Engineer: The target is a barstar family protein from Brevundimonas.

Target sequence: MEIVLDGREWQTEAEFIEAVLAGVDAPPWHGRNYNALRDSFVTGSINGIEAPYDFTIRMPLDPSPEVADAVRYFVARISDWREEGAPLSVRLD

Starting binder sequence: GLPESLSPEEREIAERLLKTVLELRKLAREFEEQGDDSPFAIATQAGSNTLYRILKREFGYKDTPEEANV

Predicted complex (target, then binder):
């Protein structure tokens, strides 16, 4: 499923992570850490939308270093999990 | 919430499991707030979700907005 994350107004890492969680219809109690993300994205049966996830990220025009670093880290983690066989992808739009 | 169709025995087991899930989520949130990525933090996150999946699959548990505030 294509999940478009519109980051035009992101100013913090937390705003990016909340957009990711909203995008997959995560429950409000979902952890805000990468152990939780890996579990719900790879093992499944947690989020309202199940994998496959195909993320399209629309970056702010001039992202803060915090947002740029957060997105870069997320992209790297999705790539790692994809190389491990998970049905996940991400692209910058 | 848990379905009304559960037997009293099933409901007791499921309620104990739900309490355990909620306590593990609380602990996992504490690790997260501290930035703790230790094997304990990893296991706590995974354990809470594994038990939650059992509640859904075996006991028919369904989230409600009120129950999701832990």
């Amino acid at each position: 499923m294509e999940i478009v994350l519109d980051g035009r107004e992101w100013q913090t890492e937390a705003e990016f992570i909340e957009a990711v969680l909203a995008g997959v219809d995560a429950p409000p109690w979902h952890g805000r850490n990468y152990n939780a993300l890996r579990d719900s994205f790879v093992t499944g049966s947690i989020n309202g939308i199940e994998a496959p996830y195909d993320f399209t990220i629309r970056m702010p025009l001039d992202p803060s270093p915090e947002v740029a670093d957060a997105v870069r880290y997320f992209v790297a983690r999705i790539s790692d999990w994809r190389e491990e066989g998970a049905p996940l992808s991400v692209r910058l739009d | 919430g848990l379905p009304e169709s559960l037997s009293p025995e099933e409901r007791e087991i499921a309620e104990r499991l739900l309490k355990t899930v909620l306590e593990l989520r609380k602990l996992a949130r504490e690790f997260e707030e501290q930035g703790d990525d230790s094997p304990f933090a990893i296991a706590t996150q995974a354990g809470s979700n594994t038990l939650y999946r059992i509640l859904k699959r075996e006991f028919g548990y369904k989230d409600t907005p009120e129950e999701a505030n832990v």

All structures and outcomes discussed here are computed, and none is measured.

I'd welcome your opinion on whether Arg29Tyr together with Gln45Tyr pushes the binder's predicted affinity up or down.

Analyst: Down, and by a long way. In the starting design, the binder's Arg29, in helix 1, only grazes the target's Trp29. Gln45, in helix 2, hydrogen-bonds to the target's Asn33 and rests against Asn35 and Ala36. With both tyrosines, no reliable complex emerges, and the damage can't be assigned to either change. The starting design remains the reference, our best so far.

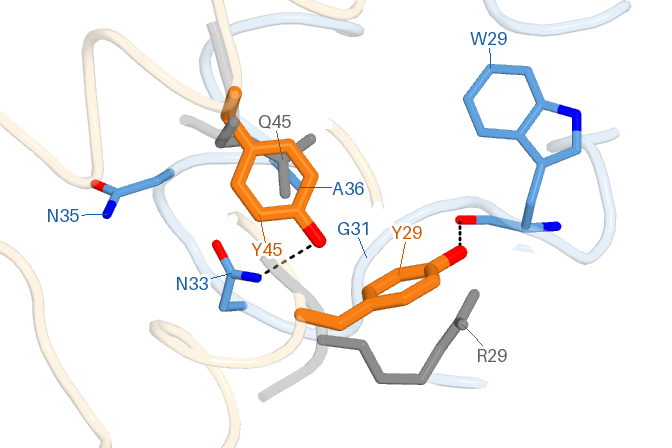
Arg29Tyr and Gln45Tyr with the target's Trp29, Asn33, Asn35 and Ala36, showing old side chains in gray, new ones in orange and target residues in blue. These views use one predicted model apiece and draw its polar contacts as dashes; only those that persist from model to model count as bonds in the text.

Engineer: Is the Arg29Glu candidate predicted to be a weaker or stronger partner for the target?

Analyst: Much weaker, it appears. Again the binder finds no convincing position. Arginine's faint contact with the target's Trp29 hardly explains that. Both candidates that remove it suffer, so its positive charge or its support for the binder's fold may matter.

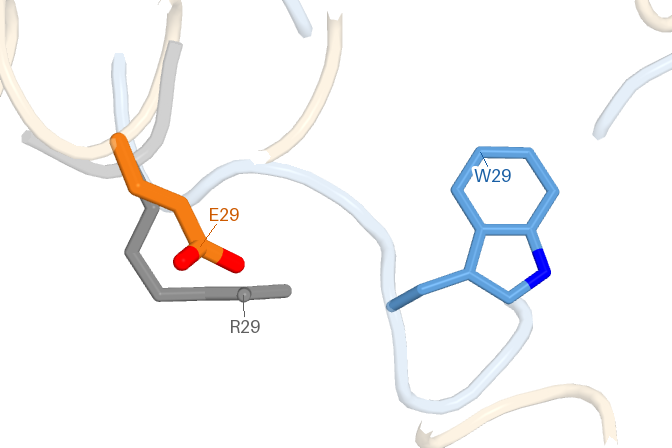
Arg29Glu beside the target's Trp29.

Engineer: Would you expect Asn49Ala to loosen this binder's hold on the target?

Analyst: Yes, the modelled hold loosens. Asn49, in helix 2, hydrogen-bonds to the target's Asp39 and lies against both that residue and Ile46. Alanine's methyl group can't make the bond and only brushes Asp39. The binder's Gln45 also loses its hydrogen bond to the target's Asn33. This position seems to need more reach, and the reference keeps asparagine.

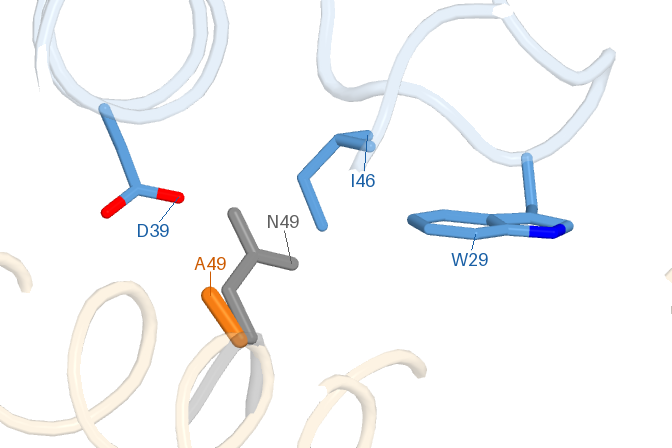
Asn49Ala with the target's Trp29, Asp39 and Ile46.

Engineer: Does the candidate with Ile42Leu and Asp63Glu enhance predicted binding?

Analyst: Yes, it enhances it greatly, and becomes the reference. Leucine in helix 2 sits against the target's Asn35, as isoleucine did. Glutamate, in a binder loop, keeps aspartate's hydrogen bond to the target's Trp29. Some contacts even disappear, between the binder's Glu32, Gln45 and Asn49 and the target's Asn33, Asn35 and Asp39, respectively. So the contacts don't account for the gain. The longer glutamate might reach Trp29 more comfortably, but neither change can be credited alone.

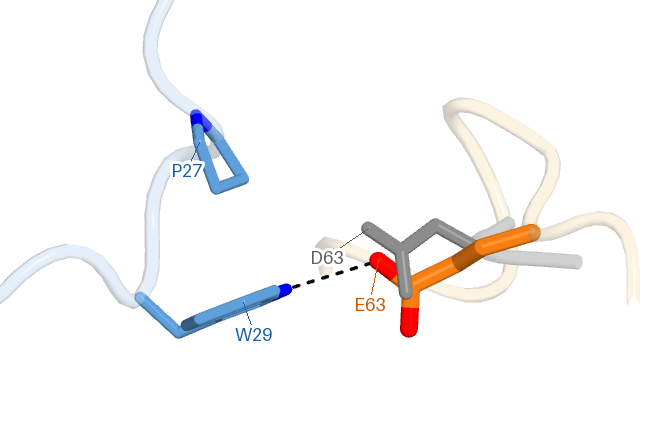
Asp63Glu with the target's Pro27 and Trp29.

Engineer: Tell me whether Asn49Tyr affects how the binder is predicted to bind.

Analyst: It seems to: predicted binding improves. Asparagine offers a hydrogen bond to the target's Asp39 and a contact with Ile46. Tyrosine gives up that bond, but spreads across the target's Trp29, Ala36, Asp39 and Ile46 and hydrogen-bonds to the backbone of Gly31. The binder's Asn69 also settles against the target's Pro28. A broad ring with a polar tip probably suits this partly hydrophobic patch. This candidate is the new reference.

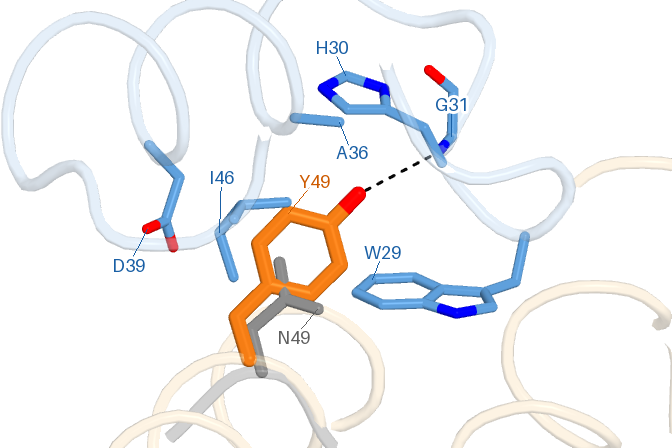
Asn49Tyr among the target's Trp29, Gly31, Ala36, Asp39 and Ile46.

Engineer: How would you characterise the impact of Arg53Leu on the modelled bound state?

Analyst: It is severely destabilised. Arg53, in helix 2, forms a salt bridge with the target's Asp39, hydrogen-bonds to the backbone of Asp39 and Gly44, and lies along Thr43, Ser45 and Ile46. Leucine is shorter, uncharged and has no side-chain donors, and no dependable binding arrangement remains. I infer that arginine anchors the binder here, and the reference keeps it.

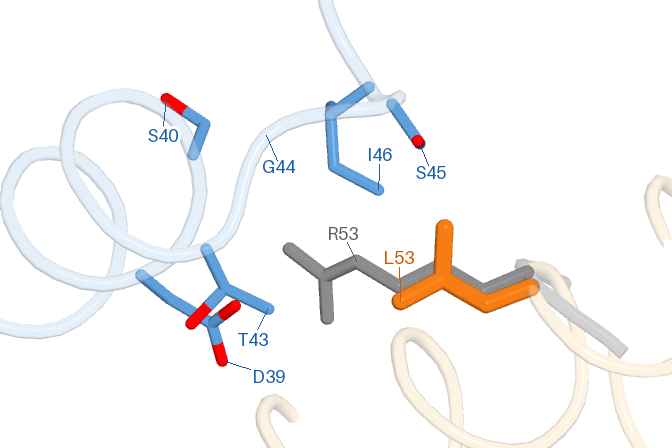
Arg53Leu laid onto the earlier design's pose, with the target's Asp39, Thr43, Gly44, Ser45 and Ile46.

Engineer: In your opinion, does Ala46Gly push predicted affinity up or down?

Analyst: Neither direction, it seems. The binder's Ala46, in helix 2, is only just in contact with the target's Asp39, and the same goes for glycine. The methyl group apparently adds little. Glycine often destabilises helices, but no clear cost shows here. The reference retains alanine.

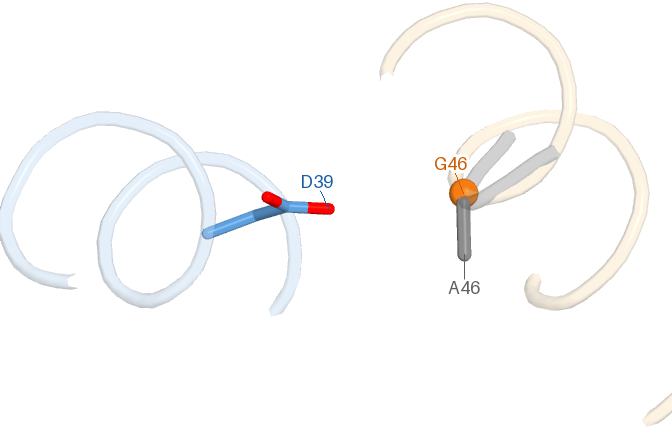
Ala46Gly beside the target's Asp39.

Engineer: Does Phe40Glu make the binder a weaker or stronger partner in the predictions?

Analyst: Stronger, it appears, so it joins the reference. Neither side chain at this helix 2 position makes lasting contact with the target. Elsewhere, the binder's Lys56 now nestles against the target's Ser45. The benefit is probably indirect: glutamate near the start of a helix can stabilise it, though the contacts don't establish that.

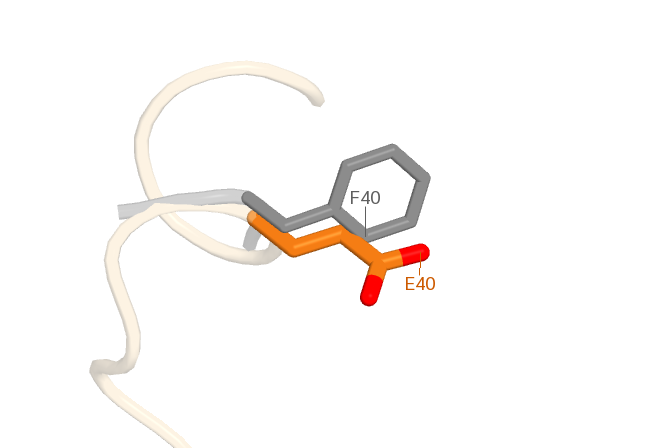
Phe40Glu, with no target residue close enough to be drawn.

Engineer: Would you expect Leu42Asn to loosen the binder's hold?

Analyst: No, the computed hold is about the same. Leucine rests against the target's Asn35, and asparagine keeps that contact while adding a hydrogen bond to it. A polar group must give up bonds to water to make such a bond, which may explain why there is no clear profit. Leucine stays in the reference.

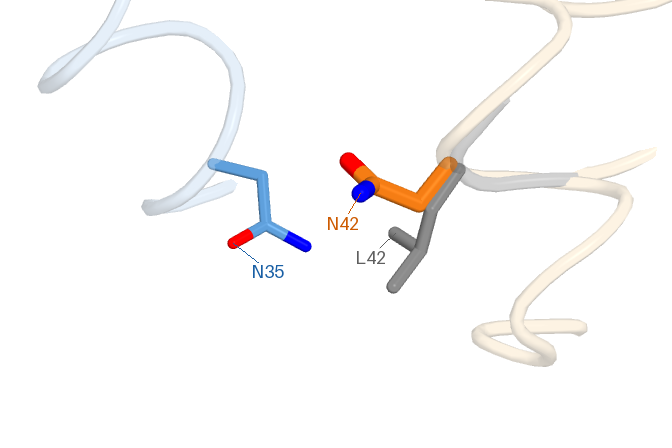
Leu42Asn beside the target's Asn35.

Engineer: Does Arg25Val enhance predicted binding to the target?

Analyst: No, it reduces it sharply. Arg25, in helix 1, leans on the target's Trp29, and valine still touches that ring. However, the binder's Leu42 and Asn69 lose contact with the target's Asn35 and Pro28, and its Lys56 loses a hydrogen bond to the target's Ser45 backbone. New hydrogen bonds from the binder's Glu32, Tyr49 and Arg57 don't compensate. A long, positive side chain can interact favorably with an aromatic face, which may be what valine lacks.

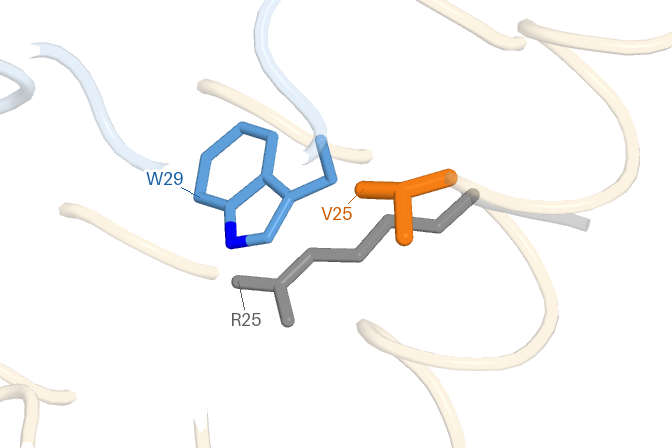
Arg25Val beside the target's Trp29.

Engineer: Tell me whether Arg25Glu combined with Gln45Lys affects predicted binding.

Analyst: It seems to: binding is predicted to weaken greatly, and the binder sits differently. Position 25 leaves the target's Trp29 for Asn35, touching it and hydrogen-bonding to its backbone. Position 45 abandons the target's Asn33 and Ala36, and the lysine forms a salt bridge with the target's Asp80 while lying near the like-charged Arg77. Either change of charge could be responsible. The new salt bridge doesn't make up for the original arrangement, so the reference stands.

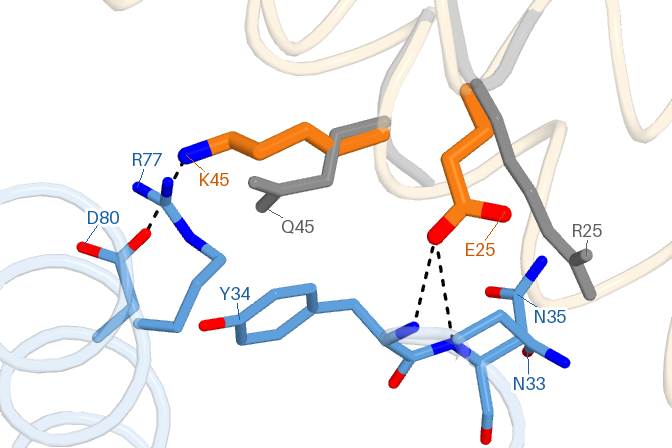
Arg25Glu and Gln45Lys with the target's Asn33, Asn35, Arg77 and Asp80, the old binder laid onto the new pose.

Engineer: What impact does Tyr49Ile have on the modelled bound state?

Analyst: The bound state is strongly destabilised. Isoleucine merely skims the target's Trp29, Asp39 and Ile46, and loses tyrosine's contact with Ala36 and its bond to the Gly31 backbone. The binder's Leu42, Gln45 and Lys56 also lose close contact with the target's Asn35, Ala36 and Ser45, respectively. Hydrophobicity alone seems insufficient: a short, branched side chain covers the patch poorly and offers no hydrogen bond.

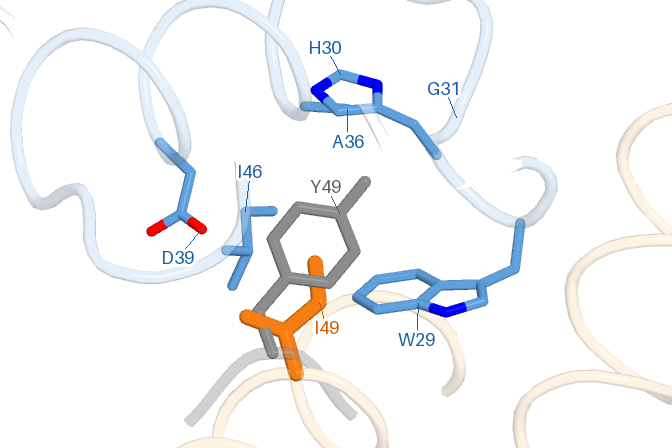
Tyr49Ile among the target's Trp29, Gly31, Ala36, Asp39 and Ile46.

Engineer: I'd welcome your view on whether Arg25Met with Tyr49Phe moves predicted affinity up or down.

Analyst: Down, steeply. Methionine keeps arginine's contact with the target's Trp29, without the charge. Phenylalanine covers the same target residues as tyrosine, plus His30, but the bond to the Gly31 backbone is gone. The binder's Arg57 and Val70 pick up the target's Ser45 and Trp29, while its Asn69 lets go of the target's Pro28. Packing largely survives, which points to the missing charge, the missing hydroxyl or both. This candidate can't separate them, and neither change is kept.

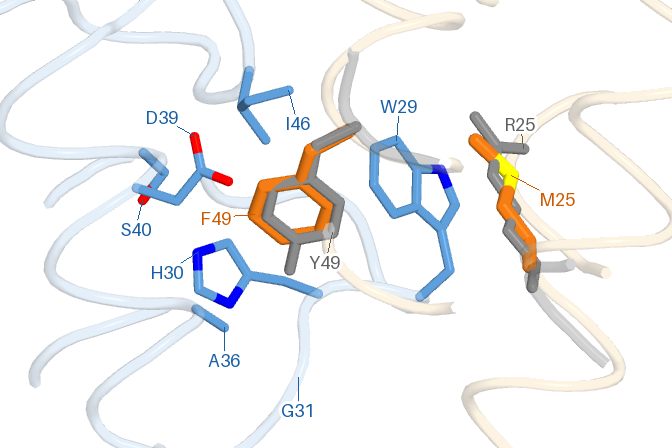
Arg25Met and Tyr49Phe with the target's Trp29, His30, Gly31, Ala36, Asp39 and Ile46.

Engineer: Is the Glu63Leu candidate expected to be a weaker or stronger partner?

Analyst: Far weaker, it appears. Glutamate's hydrogen bond to the target's Trp29 gives way to leucine's contact with Pro27. The binder's Asn69 loses the target's Pro28, although its Glu32 gains a bond to the target's Asn33 backbone. Both aspartate and glutamate can accept a hydrogen bond from tryptophan, while leucine's side chain can't, so that bond probably helps secure the loop.

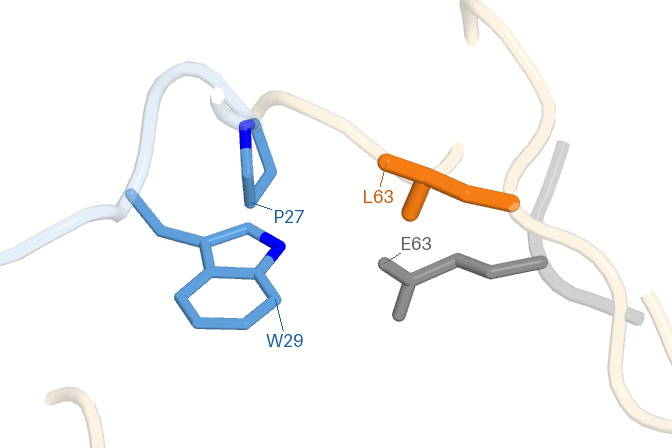
Glu63Leu with the target's Pro27 and Trp29.

Engineer: Would you expect Leu42Val to loosen the hold on the target?

Analyst: No, the predicted hold is essentially unchanged. The smaller valine only just reaches the target's Asn35, where leucine sits snugly. Since asparagine also fares about as well, that contact seems to matter little. The reference keeps leucine.

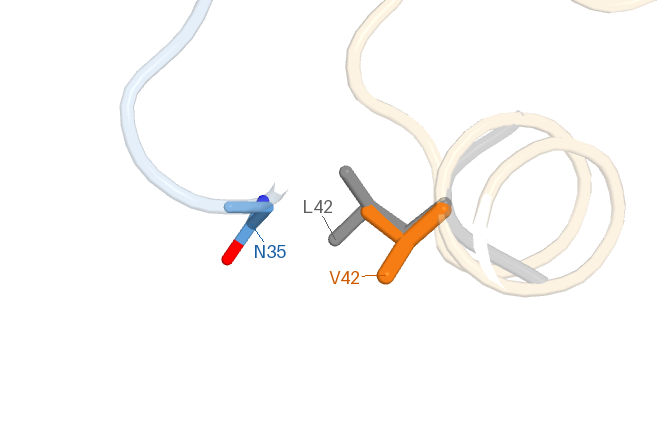
Leu42Val beside the target's Asn35.

Engineer: Does Ala46Met enhance the binder's computed binding?

Analyst: No, it reduces it drastically. Alanine has a marginal contact with the target's Asp39, and methionine leaves no trustworthy complex to inspect. Given that glycine is tolerated, the likely problem is space: a long side chain could crowd Asp39, the partner of the binder's Arg53.

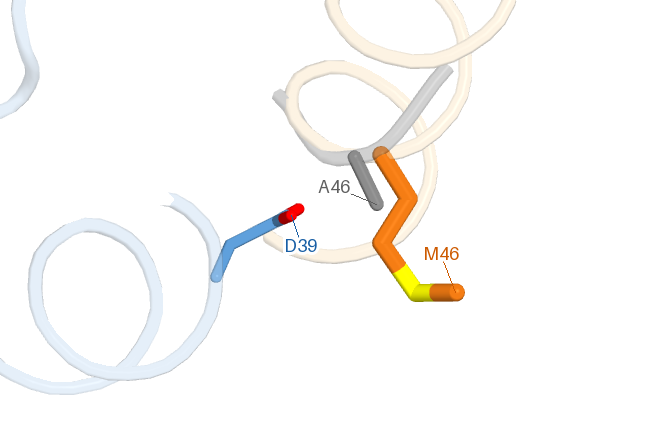
Ala46Met laid onto the earlier design's pose, beside the target's Asp39.

Engineer: Which design comes out best overall?

Analyst: The one carrying Phe40Glu, Ile42Leu, Asn49Tyr and Asp63Glu. It is predicted to bind far better than the start, with a confidently modelled interface.

Its sequence: GLPESLSPEEREIAERLLKTVLELRKLAREFEEQGDDSPEALATQAGSYTLYRILKREFGYKETPEEANV

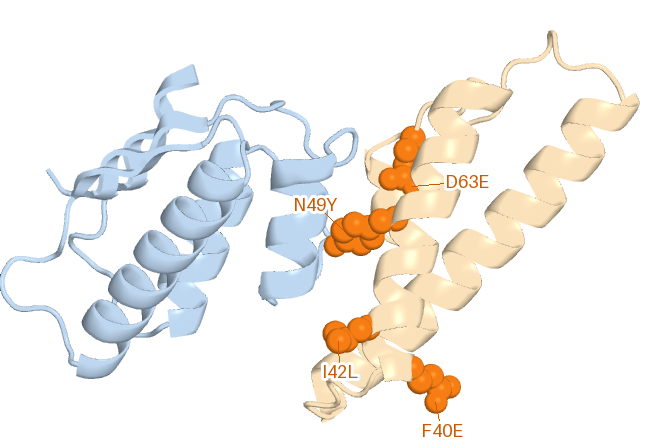
The whole final complex, with the target pale blue, the binder pale orange and side chains that differ from the start as orange spheres.

Engineer: What does this target want from a binder?

Analyst: The predictions favor a binder that engages the target's Asp39 and surrounds its Trp29. On the binder, that means arginine at 53 for the salt bridge and backbone bonds, tyrosine at 49 for broad coverage and the bond to the target's Gly31, arginine at 25 against the tryptophan, and an acidic side chain at 63 to hydrogen-bond with it. The binder's Glu32, Gln45, Tyr52 and Lys56 also contribute contacts, though none is changed in isolation.

The predictions also favor keeping the binder's Arg29 and placing glutamate at 40, despite little or no direct contact. Position 46 should stay small, while 42 accepts leucine, valine or asparagine. Avoid bulk at 46, short nonpolar side chains at 49, and trading the charged residues at 25, 53 or 63 for hydrophobic ones.